# Nanobody edits at a helix-and-strand site on a DUF4279 protein

An isoleucine on a β-strand of the target, a DUF4279 domain-containing protein from Flavobacteriales, sat among the side chains of the starting nanobody. A neighbouring loop and a short helix supplied most of the remaining site. All structures and binding effects described here were inferred by computation, not observed in experiments.

Target sequence: MDYNTNIKITFSIFGCSFDPNDFTLLLGIVPTNIWVEGELIPNNKKNKKREESAWEYSVHSSTVYFEEVSDKLVAVFKEKMSLVDNYINEINHLTIKFDIVLEIIEEQGIVLYFNKSFLNMVNELNAEIEVDTYILKSE

Starting nanobody: QLQLVESGGGLVQAGGSLRLSCTASGSANAMGWFRQGPGKEREFVAYILVNNDYTYYADSVKGRFTISRDNAKNTLYLQMNSLKSEDTAVYYCAANDPDSPTWDVWGKGTRVTVSS

The predicted pose of the binder on its target:
């Protein structure tokens, strides 16, 4: 039986009064998702609008080793951390968040090994971490 | 390997219009247009994010150029209206490889010349 556990980490910057495109141009990093405050939320029955703007970059892999995915994410931003930090400090209301999604095949375990490089990134950006866990049946 | 092929460049009078096309051989997270005028460095023109069709334009072309994409044909377009002599450049299609965070795939470019 082949295991297909998946780990996804999304780095998100969100808040009001910022243009997420400035961040794309500043870093030269292509975001995986982006939206602007005031846009309609897609497929929302109540036609709600985005209350904040957001810039997101996601990495994912089929693996049980968290550090394999977190190392990829850190590498994207490693030489750009001062640019990110300077930008964030100019805008007081930005929230920095790392969203971790674990999709675990029921017969596998995962160790969330937060290595020093990931923890340093989280700390330098004064960021929050959220973990969502889903147990999946294998096919 | 992701490959990009541009077409649609040519000679046009000021005030005229052209439509550039760029066909991609594979998947990308974003596609965009850059240009390099005579004696100038390459500059950003516009990009589109593939998953939600979010678009962004350089100030110098905003309101005159429209970027769009046809998902079925895997083709990027740049509709250029109200062309000025300053728009004379080689226009490059660019994309990111899905595993890359940066604009790392480039076409060979197509030349646009705007005459008075």
């Amino acid at each position: 039986m082949d295991y297909n556990t998946n780990i996804k980490i999304t780095f998100s910057i969100f808040g009001c009064s910022f243009d997420p495109n400035d961040f794309t141009l500043l870093l030269g990093i292509v975001p995986t998702n982006i939206w602007v405050e005031g846009e309609l939320i897609p497929n929302n029955k109540k036609n709600k609008k985005r209350e904040e703007s957001a810039w997101e970059y996601s990495v994912h892999s089929s693996t049980v080793y968290f550090e394999e995915v977190s190392d990829k994410l850190v590498a994207v931003f490693k030489e750009k951390m001062s640019l990110v930090d300077n930008y964030i400090n100019e805008i007081n209301h930005l929230t920095i968040k790392f969203d971790i999604v674990l999709e675990i095949i029921e017969e596998q375990g995962i160790v969330l090994y937060f290595n020093k490089s990931f923890l340093n990134m989280v700390n330098e950006l004064n960021a929050e971490i959220e973990v969502d866990t889903y147990i999946l049946k294998s096919e | 390997q992701l490959q990009l092929v541009e077409s649609g460049g040519g000679l046009v009078q000021a005030g005229g219009s052209l439509r550039l096309s760029c066909t991609a051989s594979g998947s990308a997270n974003a596609m965009g247009w850059f240009r390099q005028g005579p004696g100038k460095e390459r500059e950003f023109v516009a990009y589109i994010l593939v998953n939600n069709d979010y678009t962004y334009y350089a100030d110098s072309v905003k309101g005159r150029f429209t970027i769009s994409r046809d998902n079925a044909k895997n083709t990027l377009y740049l509709q250029m209206n109200s062309l000025k002599s300053e728009d004379t450049a080689v226009y490059y299609c660019a994309a990111n490889d899905p595993d890359s965070p940066t604009w790392d795939v480039w076409g060979k470019g197509t030349r646009v010349t705007v005459s008075s």

Numbering runs sequentially along each chain, without an antibody scheme. Every edit was made to the binder, and each design was compared with the baseline, meaning the best design up to that point.

## The strand, helix and connecting loop

L49→D was predicted to be severely damaging. The binder's leucine had rested against target strand residues N33 and I34, and with aspartate the complex could not be placed reliably. Burying a charge beside an isoleucine was probably costly.

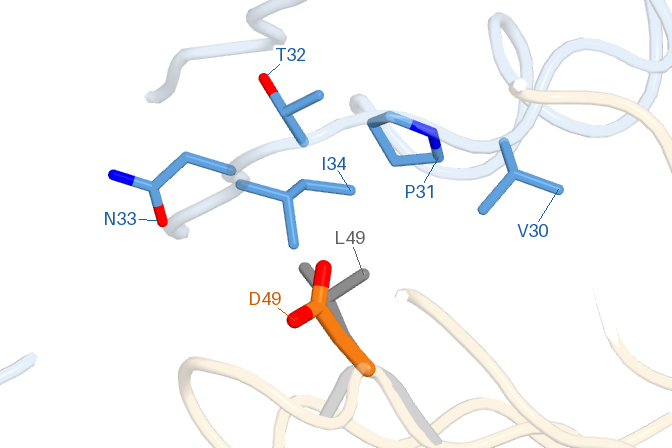
L49→D laid onto the earlier pose near target V30 to I34, with the old side chain gray, the new one orange and target residues blue. Throughout, dashed lines are the polar contacts of just the one model drawn; some don't hold up in repeat predictions, and the text doesn't count them.

Y56→M was tolerated in the prediction, leaving the baseline unchanged. Tyrosine had touched N21 and L25 on the target helix, whereas methionine reached only N21. Binder Y54 lost its hydrogen bond to target N21, but binder F44 met that residue and binder Y47 bonded to target T24, perhaps compensating.

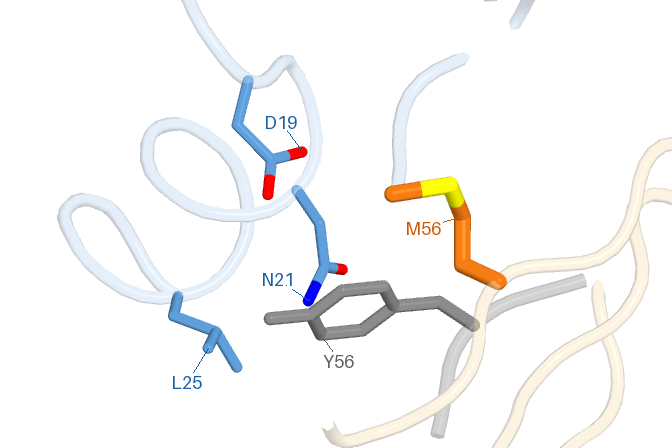
Y56→M beside target D19, N21 and L25.

With N96→Q + P101→N, predicted binding was much weaker. Both original residues had contacted V30 in the target loop, the proline through a backbone-to-backbone hydrogen bond, and P101 also lay against target Y57 and V76. No dependable pose emerged. Losing proline's rigidity may have loosened the binder loop, though neither edit was tested alone.

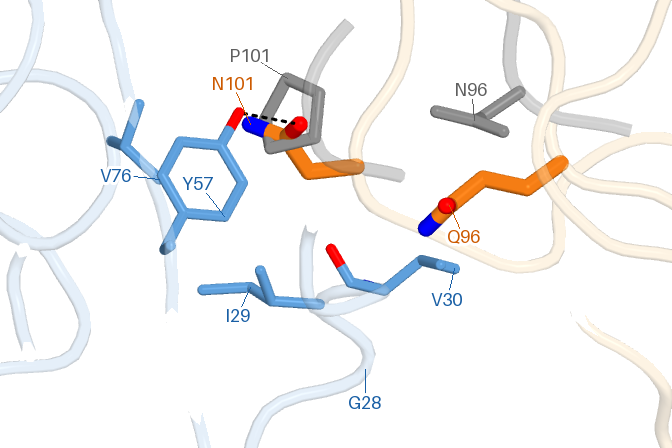
N96→Q + P101→N with target G28, I29, V30, Y57 and V76.

L49→Y + Y54→F came out far behind in the prediction, with no trustworthy arrangement of the chains. One edit put a bulky ring where leucine had fitted against target N33 and I34. The other removed the hydroxyl from a tyrosine that had hydrogen-bonded to target N21. Either could have been responsible.

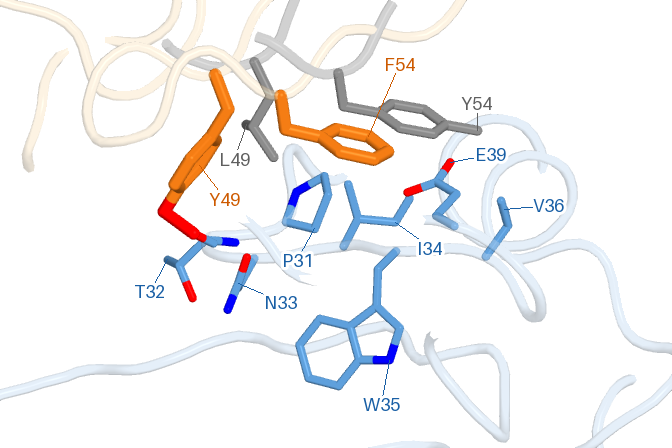
L49→Y + Y54→F along target P31 to V36, with E39.

Y47→E was also predicted to be very damaging. The binder's tyrosine had hydrogen-bonded to target N21 and leaned on T24, and the glutamate variant found no convincing pose. Glutamate can accept hydrogen bonds, but it probably could not replace the ring's broad contact with the helix.

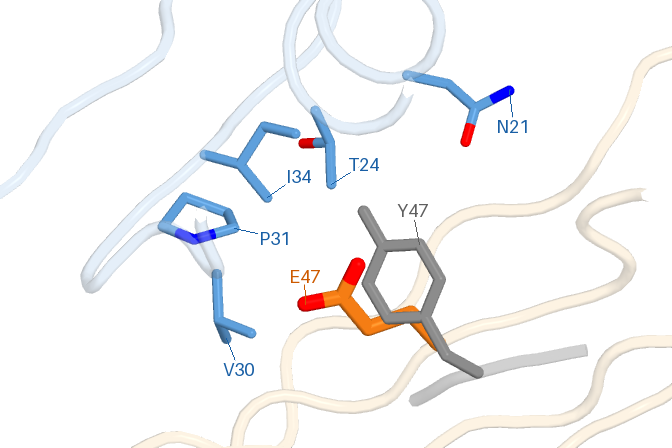
Y47→E near target N21, T24, V30, P31 and I34.

Y56→I left predicted binding about level and was not carried forward. Like methionine, isoleucine kept target N21 and gave up L25. Binder Y54 switched its hydrogen bond from target N21 to E39 and touched target W35, while binder Y47 bonded to target T24. Position 56 apparently did not need an aromatic ring.

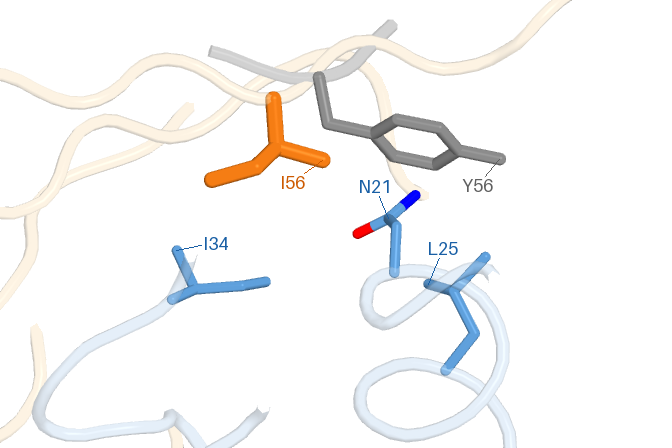
Y56→I beside target N21, L25 and I34.

## Between target N21 and I34

Y54→H came out ahead in the prediction and became the baseline. Tyrosine had lain against target N21, I34 and V36, while the smaller histidine kept just the I34 contact and the hydrogen bond to N21. Binder Y47 gained a bond to target T24, and binder L49 reached target P31. A compact polar ring may have let its neighbours settle closer.

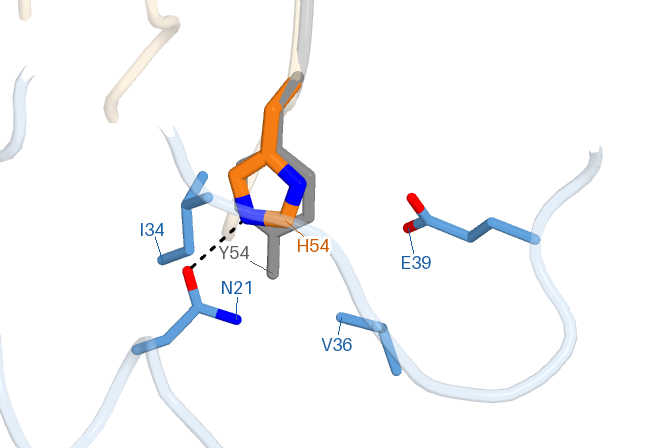
Y54→H among target N21, I34, V36 and E39.

Predicted binding was weaker with H54→M, so histidine stayed. Methionine lost the hydrogen bond to target N21 and only grazed I34. Binder L49 slipped off target P31 and I34, and binder N52 lost its bond to the target backbone. New contacts from binder F44 and Y56 did not make up the difference, suggesting that histidine helped position this whole stretch.

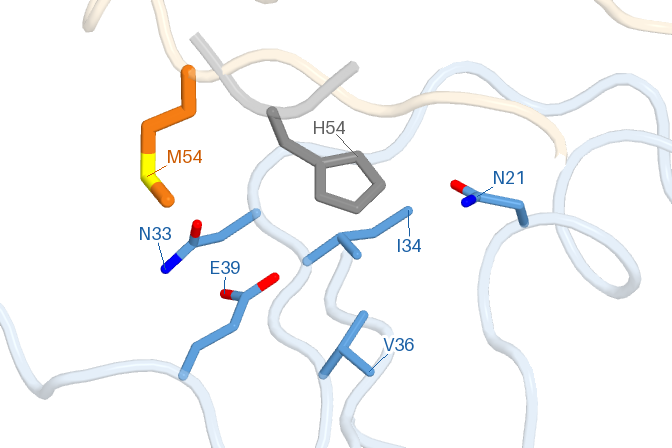
H54→M with target N21, N33, I34, V36 and E39.

## Along the target strand

L49→Y + N51→Y fell far behind in the prediction. Binder Y49 lay along target T32 to I34 and bonded to the T32 backbone, while Y51 lost asparagine's bond to that backbone and scarcely met target N33. Binder H54 gained a bond to target E39, but the bonds from binder Y47 to target T24 and binder N52 to target N33 disappeared. The added bulk may have displaced these neighbours.

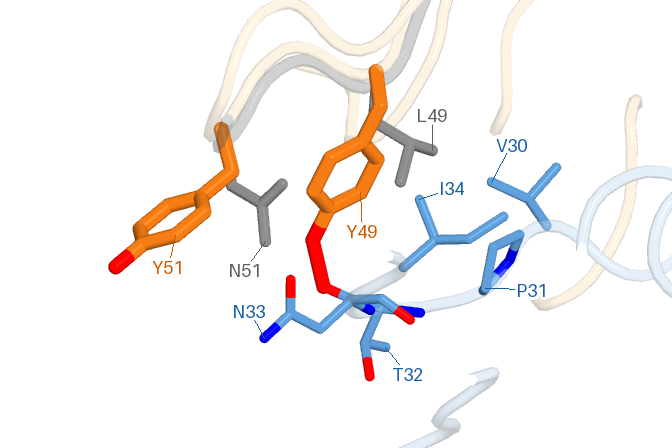
L49→Y + N51→Y along target V30 to I34.

N51→K was predicted to be tolerated, and the baseline kept asparagine. Lysine traded the hydrogen bond to the target's T32 backbone for contact with N33, which suggested that this bond was dispensable.

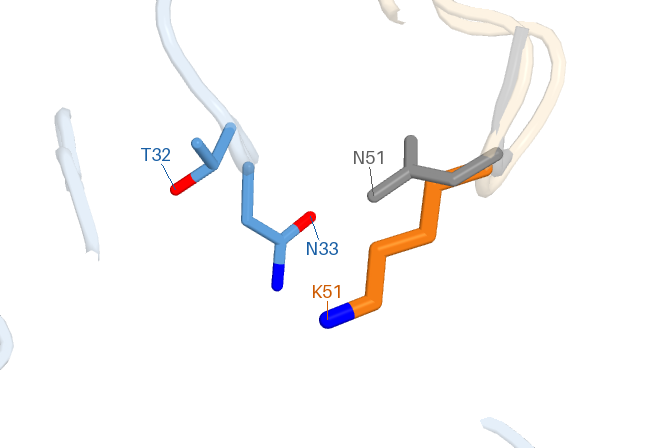
N51→K beside target T32 and N33.

L49→I was predicted to be advantageous and joined H54 in the baseline. Isoleucine held on to target P31 and I34 but left N33, and binder N51 lost its bond to the target's T32 backbone. Those losses did not explain the gain. Possibly the β-branched side chain, which favors strand conformations, presented a firmer nonpolar surface.

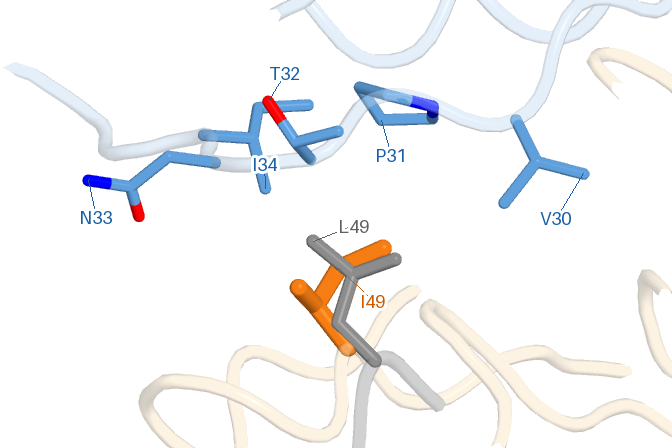
L49→I against target V30 to I34.

I49→Q + T102→N made predicted binding far weaker. Glutamine still touched target I34 but exchanged packing against P31 for a hydrogen bond to its backbone. Binder position 102, previously at the fringe of the interface, gained a bond to target K80. The new bonds plausibly failed to repay the cost of burying a polar group at 49, although the edits were not separated.

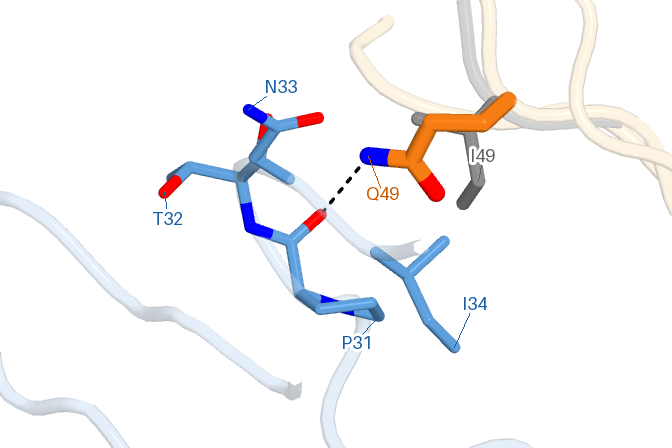
I49→Q beside target P31, T32, N33 and I34.

## The helix face and the strand beside it

The prediction put Y47→A far behind. Tyrosine had both packed against and hydrogen-bonded to target N21 and T24, and alanine yielded no reliable complex. Together with the glutamate result, this pointed to a need for a large ring with a polar tip.

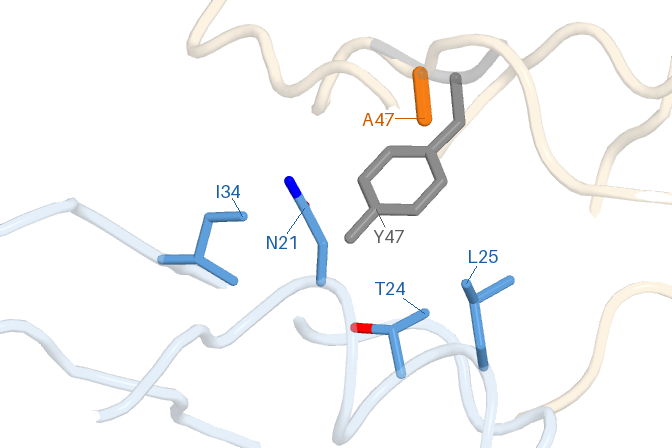
Y47→A facing target N21, T24, L25 and I34.

N29→F + I49→T was predicted to be highly damaging. Binder residue 29 only brushed the target before and after. Threonine lost target P31 and hardly reached I34, although binder N51 regained its bond to the target's T32 backbone. Lost nonpolar contact at 49 seemed the likelier cause, but phenylalanine could have contributed.

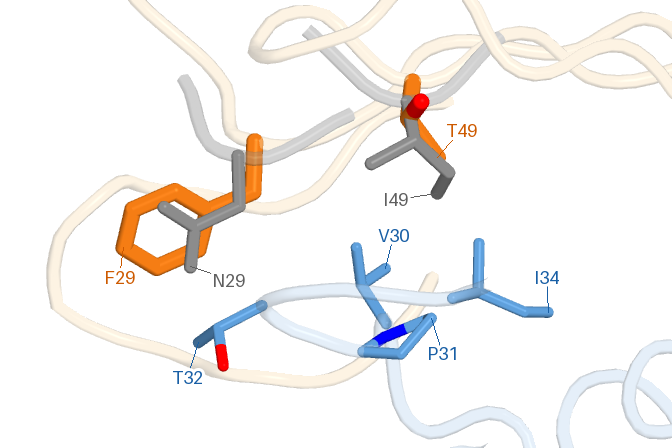
N29→F + I49→T near target V30, P31, T32 and I34.

The reversal H54→Y gave weaker predicted binding. In this baseline, histidine hydrogen-bonded to both target N21 and E39. Tyrosine touched more of the target, including V36, but kept only the bond to N21. Histidine was thus preferred with either leucine or isoleucine at binder position 49.

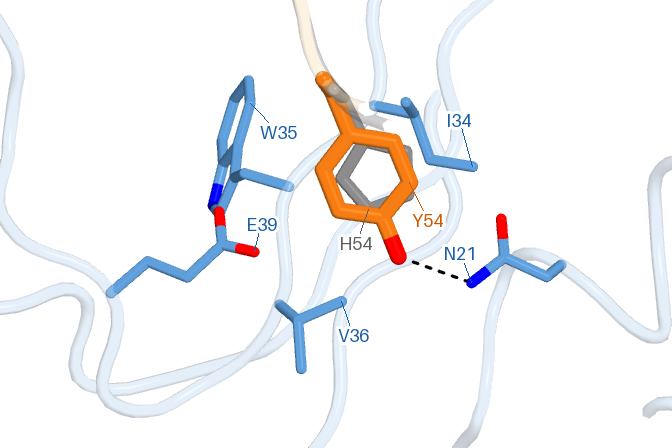
H54→Y among target N21, I34, W35, V36 and E39.

N52→D came out far behind in the prediction. The binder's asparagine had hydrogen-bonded to target N33 and the I34 backbone, and no credible pose remained without it. Aspartate has nearly the same shape, but it is charged and lacks the amide's hydrogen-bond donor, which the strand probably required.

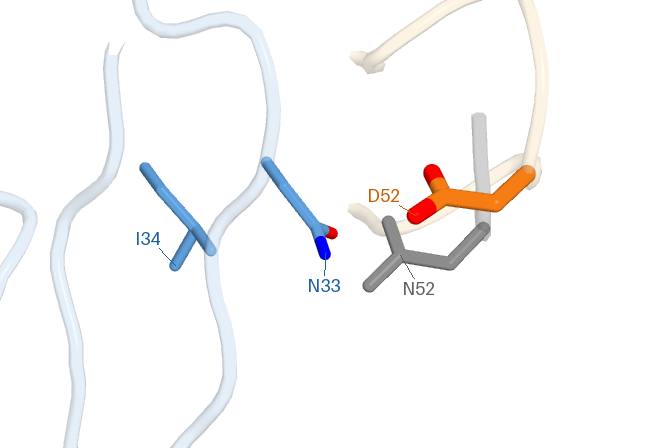
N52→D beside target N33 and I34.

## Around target V30

With A30→G + V50→F, predicted binding was much stronger, and both edits were kept. Binder residue 30 only skimmed target V30 in either form, and residue 50 made no lasting target contact. The difference appeared at binder N29, which now hydrogen-bonded to the target's V30 backbone and packed against V30 and T32. Glycine's flexibility or phenylalanine's packing within the nanobody may have repositioned that loop, but neither could be credited alone.

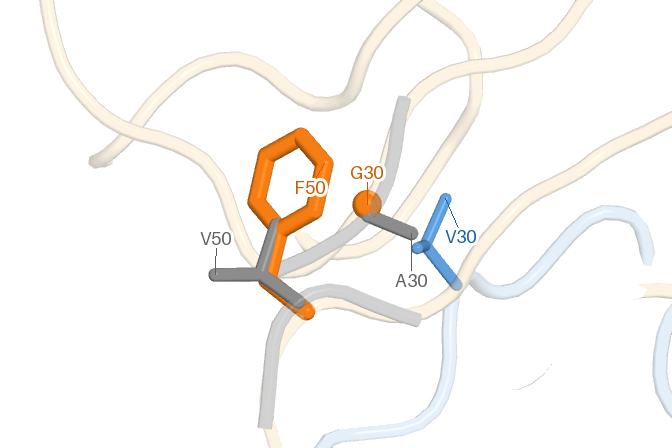
A30→G + V50→F with target V30.

## What this target wants from a binder

The best design overall carried A30→G + L49→I + V50→F + Y54→H and came out far ahead of the start in the prediction, with a confidently modelled interface.

Final nanobody: QLQLVESGGGLVQAGGSLRLSCTASGSANGMGWFRQGPGKEREFVAYIIFNNDHTYYADSVKGRFTISRDNAKNTLYLQMNSLKSEDTAVYYCAANDPDSPTWDVWGKGTRVTVSS

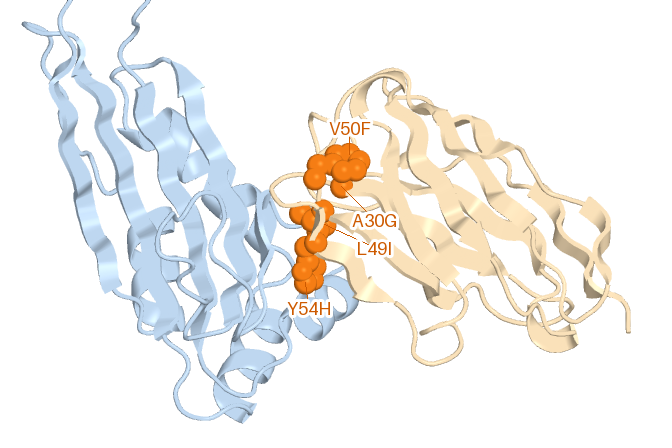
The whole final complex, with the target pale blue, the binder pale orange and side chains that differ from the start as orange spheres.

Along the helix and strand, the predictions favored four binder residues: tyrosine at 47 against target N21 and T24, isoleucine at 49 over target P31 and I34, a neutral amide at 52 bonding to target N33 and the I34 backbone, and histidine at 54 between target N21 and I34. At the target loop, they favored keeping binder N96 and P101, with binder N29, P101 and W103 hydrogen-bonding to the backbone at target V30 or G28. Binder G30 and F50 were favored as a pair, apparently as indirect support.

Binder positions 51 and 56 were more forgiving, accepting lysine at the first and methionine or isoleucine at the second. The predictions argued against acidic side chains at 47, 49 or 52, against trimming 47 to alanine, and against methionine or tyrosine at 54. Every design with a polar or aromatic residue at 49 also fell far behind, mostly alongside a second edit, so a medium-sized aliphatic side chain was the best-supported choice there.